Client: The target is an XAC2610-related protein from Phocaeicola, possibly just one domain of it: MTLKDLNFDGQDDIAIPLGNYGNQRIQYEDGYLWNKTQKTYVPVKQLKEIANLRIDKEERCLFSFSRESAASYHYERYEYVDAEFVKTAELIQTYRQAGGKPLFTEKHYQKGKGMRVVHSSVPIHEISHYWLKIVQK

The starting design is this 87-residue minibinder: DELEEINFAFLDLLQSDDFDEAFEDIFDFDEFGMDFQELLENYGETMLRIFRDVLRANGGPAALRSAATRREIGRQLAQQLRQEIRQ

Backbone model:
């Protein structure tokens, strides 16, 4: 169990690991948001679906990471909007050359407008800045 | 040319669950403090050389159609790469 501000409201929330520890297994967490009005923790179903969750306080977002294959990696970005975690972006990391630098495809999501591919197979300096902490770990 | 074809064949093999599982059964990522993407970026040329040699020993590119052969290549690549990094 950890205390984290999951929805960036300045109140610590609860995150509980769900998966087995094991190399290369995706970890999911159960989440409970502190509700200041009710003075209780309220479950957040969506958190269970975010692989390998990472919080970025500066960008006020959550990231997910998953390995799709040995040469293909997938990242997602979520924001808390209208009491829901909403996917705002995806990043897909691939390679054209063993020993070469990765290439990225970046997709953005906007409520009511759907998905838009903003970059296709570009080098790291062309992707949105907020990815850099999770890509460059 | 042959090097370019070997590169694409290798990258295509990396999409295979058969390869992936067999490689990970042998290669200890914690021993070297790397994940697979770091391995691919830092040792990709070494991996290509090993892959080429192992592929030739297993009957060439046509052998990649076999799941058993993809698994065997995964095992041999992991074993040989591990030894090369330790040196």

Where do they meet?

Consultant: The site spans the target's strand residues Arg67, Ser69, Tyr73 and Gln93, plus loops at Ala70 to Ala71 and Tyr95 to Pro102. The binder's first and third helices lie against those loops, while its second offers two acids to Arg67. Every structure and binding effect here is computed, not measured.

Client: Take leucine 14 to lysine, aspartate 35 to leucine, glutamate 41 to serine and leucine 48 to phenylalanine. The old residues contact target Ala70 and Ala71, Lys137, Tyr95 and Pro102, and Ala98, respectively. Hypothetically, would this variant bind worse or better?

Consultant: Far worse, by prediction, with no reliable bound arrangement. Lysine brings charge to a nonpolar contact, and serine may be too short to reach Tyr95, though any of the changes could be responsible.

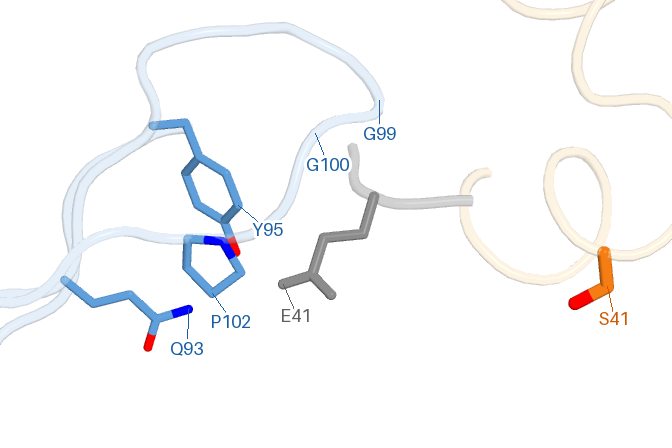
Glutamate 41 to serine, overlaid on the earlier pose near target Tyr95 and Pro102, with the old side chain gray, the new orange and target residues blue. Each close-up shows one of several predicted models, with close polar atoms joined by dashes; a bond that most other predictions lack is treated as absent in the text.

Client: Tell me whether glutamine 15 to tyrosine with leucine 40 to phenylalanine affects binding. Gln15 hydrogen-bonds to target Ser69. Leu40 rests against target Ala71, Tyr95 and Ala98 and makes a backbone hydrogen bond with Gly99.

Consultant: It seems to: predicted binding weakens. Tyr15 lies against target Ser69 and Ser72 without the hydrogen bond. Phe40 touches Tyr95, Gln97 and Ala98 but gives up Ala71 and the Gly99 bond, and binder Asn7 loses a hydrogen bond to Gln97. The added bulk may disturb the fit.

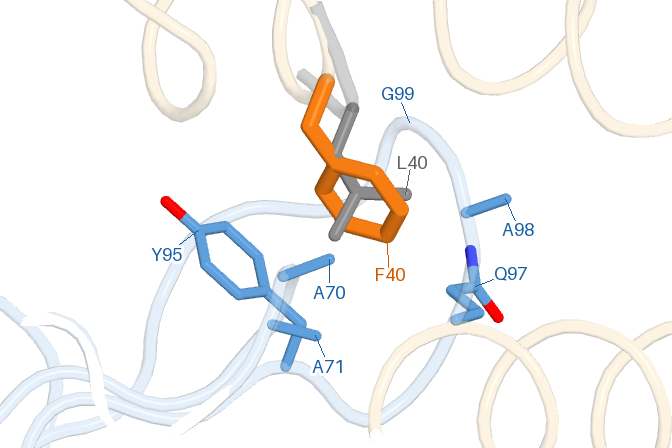
Leucine 40 to phenylalanine beside target Ala71, Tyr95, Gln97 and Gly99.

Client: Does combining leucine 14 to phenylalanine, aspartate 20 to tyrosine, glutamate 41 to phenylalanine and leucine 48 to arginine improve binding? Asp20 forms a salt bridge with target Arg67; the others touch the target's Ala70 and Ala71, Tyr95 and Pro102, and Ala98.

Consultant: No, predicted binding is much worse, and the placement becomes uncertain. Aromatic rings cannot supply the charge of either lost acid, which may be part of the cost.

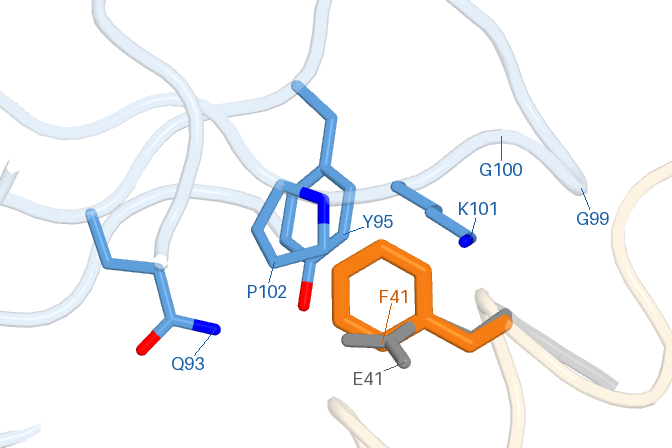
Glutamate 41 to phenylalanine, overlaid on the earlier pose near target Tyr95 and Lys101.

Client: Say what asparagine 7 to phenylalanine, leucine 40 to phenylalanine, aspartate 53 to asparagine and glutamine 79 to arginine do to the interaction. Asn7 hydrogen-bonds to target Gln97 and the backbone of Arg96 and Ala98, Leu40 lies against the same loop, and the others have no steady contact.

Consultant: They loosen it greatly in the model, leaving no dependable pose. Phenylalanine cannot make Asn7's side-chain hydrogen bonds, and two new rings may crowd that loop.

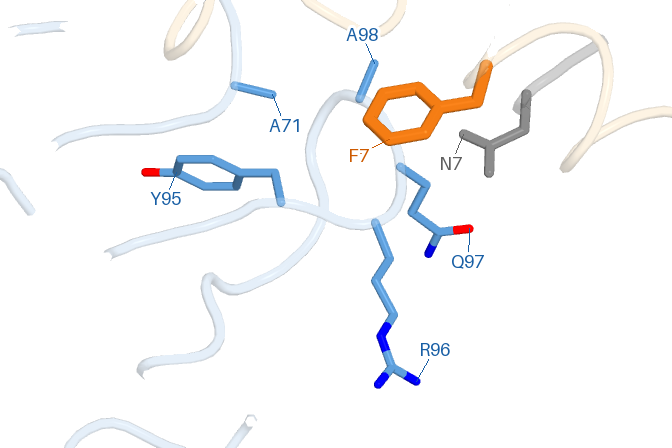
Asparagine 7 to phenylalanine beside target Arg96, Gln97 and Ala98.

Client: How would binding shift with asparagine 7 to serine, leucine 11 to tryptophan, glutamine 15 to phenylalanine and leucine 40 to alanine? Leu11 touches target Tyr95 and Arg96, Asn7 and Leu40 hold the same loop, and Gln15 bonds to Ser69.

Consultant: It is predicted to weaken sharply, with no clear docking. Serine and alanine may leave gaps where the old side chains reach the loop, while tryptophan may overfill its space.

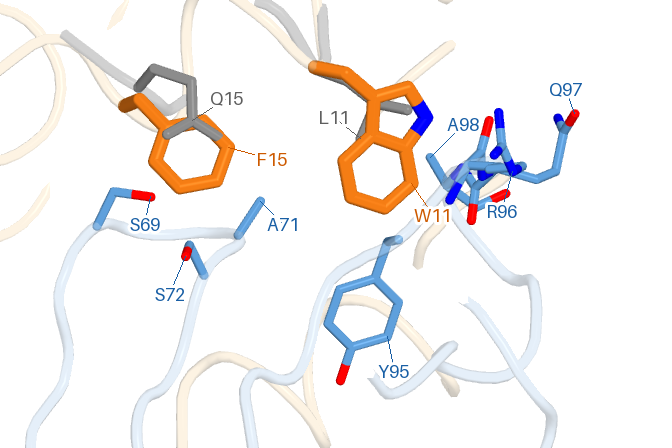
Leucine 11 to tryptophan and glutamine 15 to phenylalanine, overlaid on the earlier pose near target Ser69, Tyr95 and Arg96.

Client: Could you say whether leucine 14 to proline, phenylalanine 29 to methionine, phenylalanine 36 to leucine and glutamate 41 to proline are favourable? Leu14 makes a backbone hydrogen bond with target Ala70, Phe36 touches Arg67 and Ala70, and Glu41 bonds to Tyr95. Phe29 has no steady contact.

Consultant: No, strongly unfavourable as modelled, and the binder finds no settled position. Proline lacks a backbone hydrogen-bond donor, so it could distort both the first and third helices.

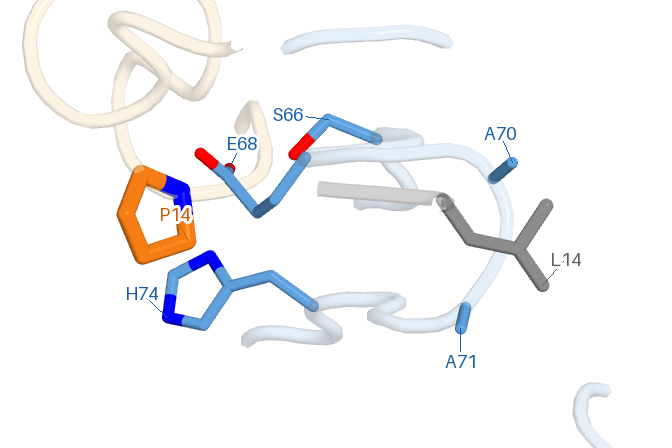
Leucine 14 to proline, overlaid on the earlier pose near target Ala70 and Ala71.

Client: Would asparagine 7 to aspartate, phenylalanine 36 to tyrosine, leucine 40 to lysine and glutamate 41 to aspartate make binding worse or better? Phe36 touches target Arg67 and Ala70; the rest engage the Tyr95 loop.

Consultant: Far worse in the prediction, which offers no trustworthy complex. Asp7 lacks the amide that can donate hydrogen bonds, Lys40 puts charge into a nonpolar patch, and Asp41 has less reach. Their separate effects are unknown.

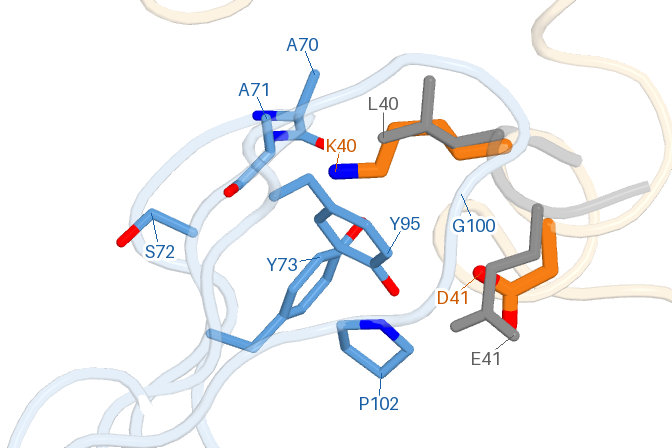
Leucine 40 to lysine and glutamate 41 to aspartate, overlaid on the earlier pose near target Ala71 and Tyr95.

Client: Tell me whether asparagine 7 to phenylalanine, glutamine 37 to glutamate, leucine 40 to phenylalanine and glutamine 76 to glutamate affect binding. Gln37, in the third helix, hydrogen-bonds to target Tyr73 and Gln93. Asn7 and Leu40 hold the Tyr95 loop, and Gln76 has no steady contact.

Consultant: They seem to: predicted binding falls steeply, and the pose is unresolved. The same two phenylalanines appear in an earlier poor variant, so this says little about Glu37 itself.

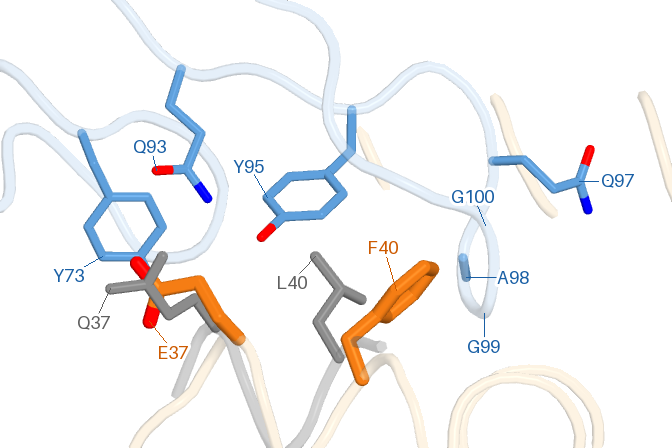
Glutamine 37 to glutamate and leucine 40 to phenylalanine, overlaid on the earlier pose near target Tyr73, Gln93 and Tyr95.

Client: Do leucine 3 to glutamine, phenylalanine 10 to leucine, leucine 13 to alanine and glutamate 38 to aspartate improve binding? Only Phe10, in the first helix, steadily touches the target, at Ala98.

Consultant: Yes, binding is predicted to improve, and this becomes the best design so far. Leu10 only grazes Ala98, and the other three still make no steady contact. Binder Gln37 gains a hydrogen bond to target Tyr75 and contact with Tyr95. Meanwhile, binder Leu14 loses its Ala70 bond and Ala71 contact, and Gln15 now touches Ser69 without bonding. The binder may seat itself differently, but no single change can be credited.

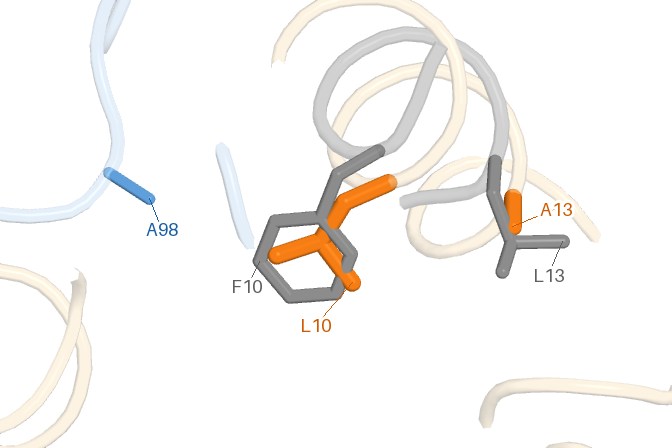
Phenylalanine 10 to leucine and leucine 13 to alanine, with target Ala98.

Client: Building on that design, say what phenylalanine 36 to tyrosine and glutamate 41 to arginine do. Phe36 touches target Arg67 and Ala70, and Glu41 lies against Tyr95 and bonds to it.

Consultant: They loosen the modelled interaction severely, and no convincing pose remains. Arginine reverses the charge near target Lys101, and tyrosine's hydroxyl may fit poorly; either could matter.

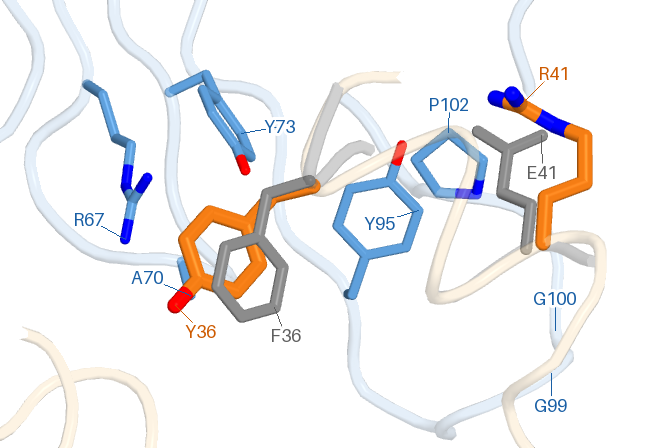
Glutamate 41 to arginine and phenylalanine 36 to tyrosine, overlaid on the earlier pose near target Arg67, Ala70 and Tyr95.

Client: How would binding shift with leucine 11 to phenylalanine, aspartate 35 to glutamate, leucine 40 to phenylalanine and glutamate 41 to glutamine? Leu11 now touches target Arg96 and Gln97, Leu40 and Glu41 meet Tyr95, and Asp35 no longer has a steady partner.

Consultant: It would likely weaken a great deal; the prediction cannot place the binder reliably. Bulkier rings at the loop and the lost charge at 41 are both plausible causes.

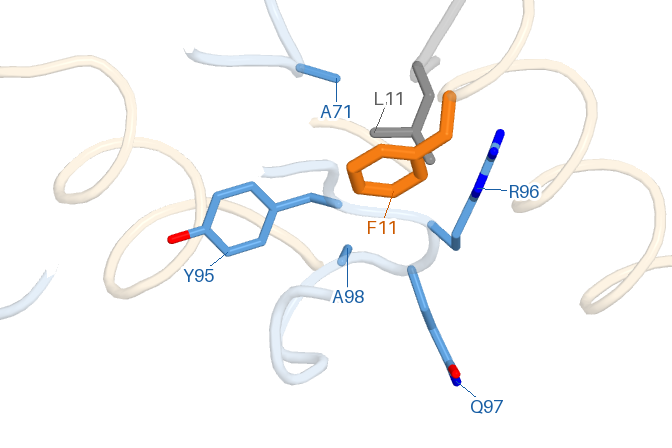
Leucine 11 to phenylalanine beside target Tyr95, Arg96 and Gln97.

Client: Are leucine 10 to phenylalanine, phenylalanine 36 to methionine, leucine 40 to valine and glutamate 41 to histidine favourable? Leu10 skims target Ala98, Phe36 touches Arg67 and Ala70, and the last two meet Tyr95.

Consultant: No, very unfavourable by prediction, with the docking left in doubt. The starting design accommodates Phe10, so suspicion falls more on the third helix, where valine is shorter and less suited to a helix, and histidine removes the acid.

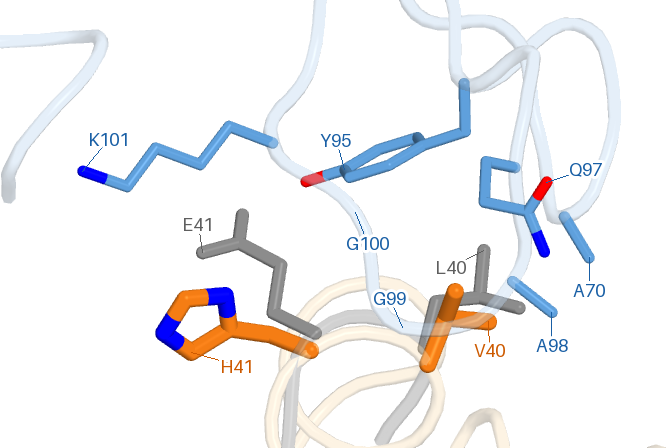
Leucine 40 to valine and glutamate 41 to histidine, overlaid on the earlier pose near target Tyr95 and Lys101.

Client: Hypothetically, would serine 16 to aspartate, glutamate 21 to aspartate, glutamine 37 to aspartate and glycine 74 to arginine make binding worse or better? Glu21 touches target Asn23. Gln37 lies against target Tyr73 and Tyr95 and bonds to Tyr75 and Gln93. The others have no steady contact.

Consultant: Much worse, as computed, with no credible bound structure. Aspartate is shorter than glutamine and charged, so it may be unable to keep those bonds among the tyrosines.

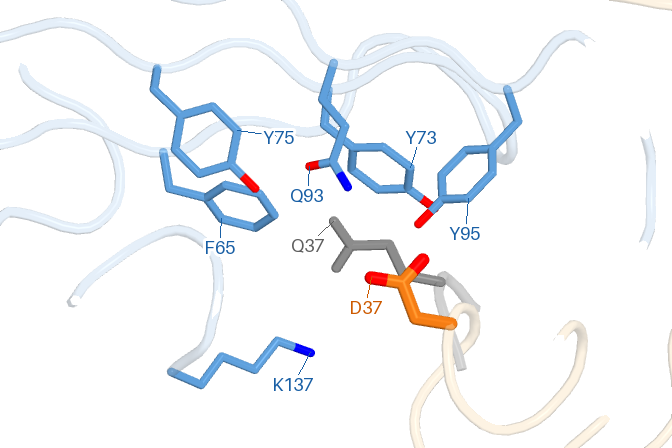
Glutamine 37 to aspartate, overlaid on the earlier pose near target Tyr73, Tyr75 and Gln93.

Client: Tell me whether aspartate 17 to glutamate, aspartate 20 to proline, glutamate 24 to alanine and glutamine 37 to aspartate affect binding. Asp17 brushes target Asn23, Asp20 and Glu24 pair with Arg67, and Gln37 sits among the tyrosines.

Consultant: They seem to: predicted binding weakens drastically, and the placement is again unclear. Both acids facing Arg67 disappear, a likely cost, though Asp37 could also account for the result.

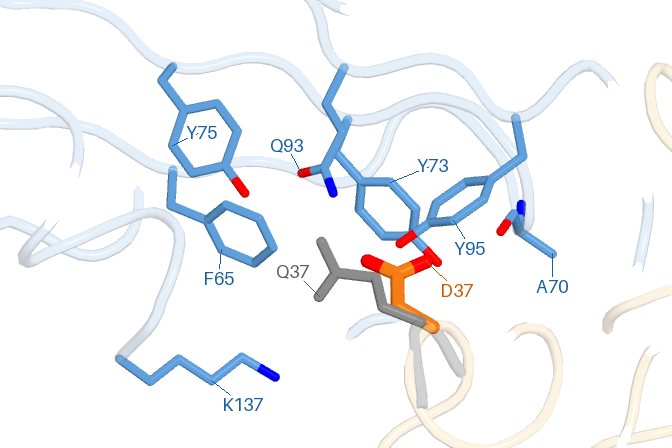
Glutamine 37 to aspartate, overlaid on the earlier pose near target Phe65, Tyr75 and Tyr95.

Client: Does alanine 9 to leucine with glutamine 15 to alanine improve binding? Both are in the first helix; Ala9 has no steady contact, and Gln15 rests against target Ser69.

Consultant: Yes, the prediction improves, making this the best design so far. Leu9 has no steady contact either, and Ala15 only just reaches Ser69. The contacts don't explain the gain, though both new residues suit a helix and might steady it.

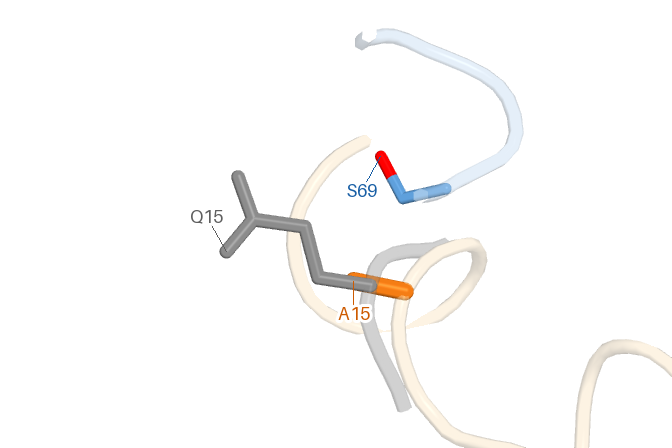
Glutamine 15 to alanine beside target Ser69.

Client: From there, say what leucine 11 to asparagine, alanine 15 to arginine, glutamine 37 to asparagine and leucine 48 to isoleucine do. The old residues meet target Arg96, Ser69, the tyrosines and Gln93, and Ala98, respectively.

Consultant: They loosen the predicted interaction greatly, leaving no well-defined complex. Asn37 keeps the amide but may fall short of its partners, while Asn11 gives up nonpolar surface and Arg15 adds bulk and charge.

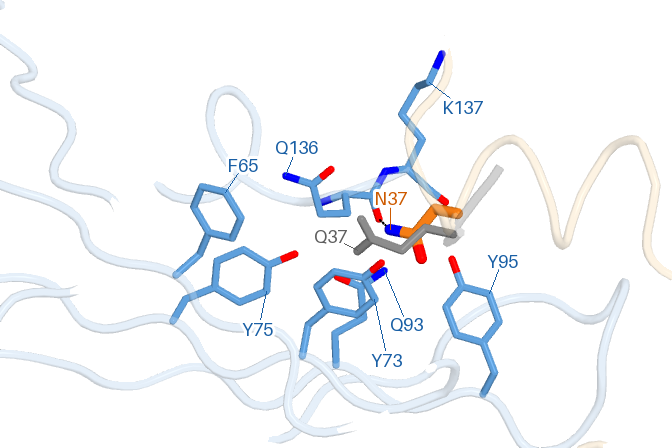
Glutamine 37 to asparagine beside target Tyr73, Tyr75 and Gln93.

Client: How would binding shift with aspartate 20 to glutamate and glutamine 37 to leucine? Asp20 pairs with target Arg67, and Gln37 bonds to Tyr75 and Gln93.

Consultant: It is expected to weaken sharply, with no secure pose. Glu20 keeps its charge, whereas leucine cannot form side-chain hydrogen bonds. That makes position 37 the likelier cause, although the longer acid is not cleared.

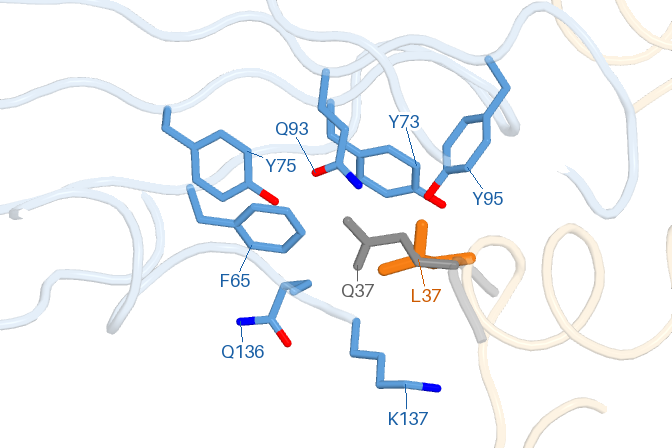
Glutamine 37 to leucine beside target Tyr75, Gln93 and Tyr95.

Client: Which design is best overall?

Consultant: The one carrying leucine 3 to glutamine, alanine 9 to leucine, phenylalanine 10 to leucine, leucine 13 to alanine, glutamine 15 to alanine and glutamate 38 to aspartate. It is predicted to bind far better than the start, with a confidently modelled interface: DEQEEINFLLLDALASDDFDEAFEDIFDFDEFGMDFQDLLENYGETMLRIFRDVLRANGGPAALRSAATRREIGRQLAQQLRQEIRQ

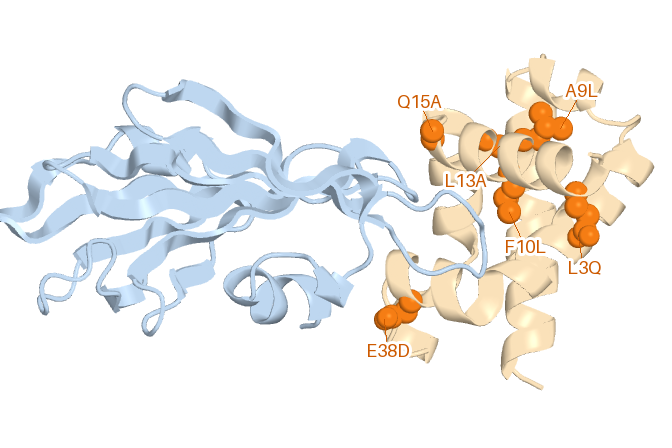
The final complex, with the target pale blue, the binder pale orange and side chains that differ from the start as orange spheres.

Client: So what does this target want from a binder?

Consultant: The predictions favour polar side chains with the right reach. Binder Asn7 bonds to the target's Arg96 to Ala98 stretch, and Gln37 to Tyr75 and Gln93. Glu41 bonds to Tyr95 and, in the final model, pairs with Lys101, while Asp20 and Glu24 balance Arg67.

Around these, they favour a close nonpolar fit: binder Leu11 against target Arg96, Leu14 and Phe36 against Ala70, Leu40 against Ala71 and Tyr95, and Leu48 against Ala98.

They disfavour swapping those leucines for rings or charges, shortening Gln37 or removing its amide, replacing Glu41, and putting proline in the contacting helices. Since every variant combines changes, each preference is an inference. Both predicted gains come from the edge of the interface or beyond it, with these central residues kept.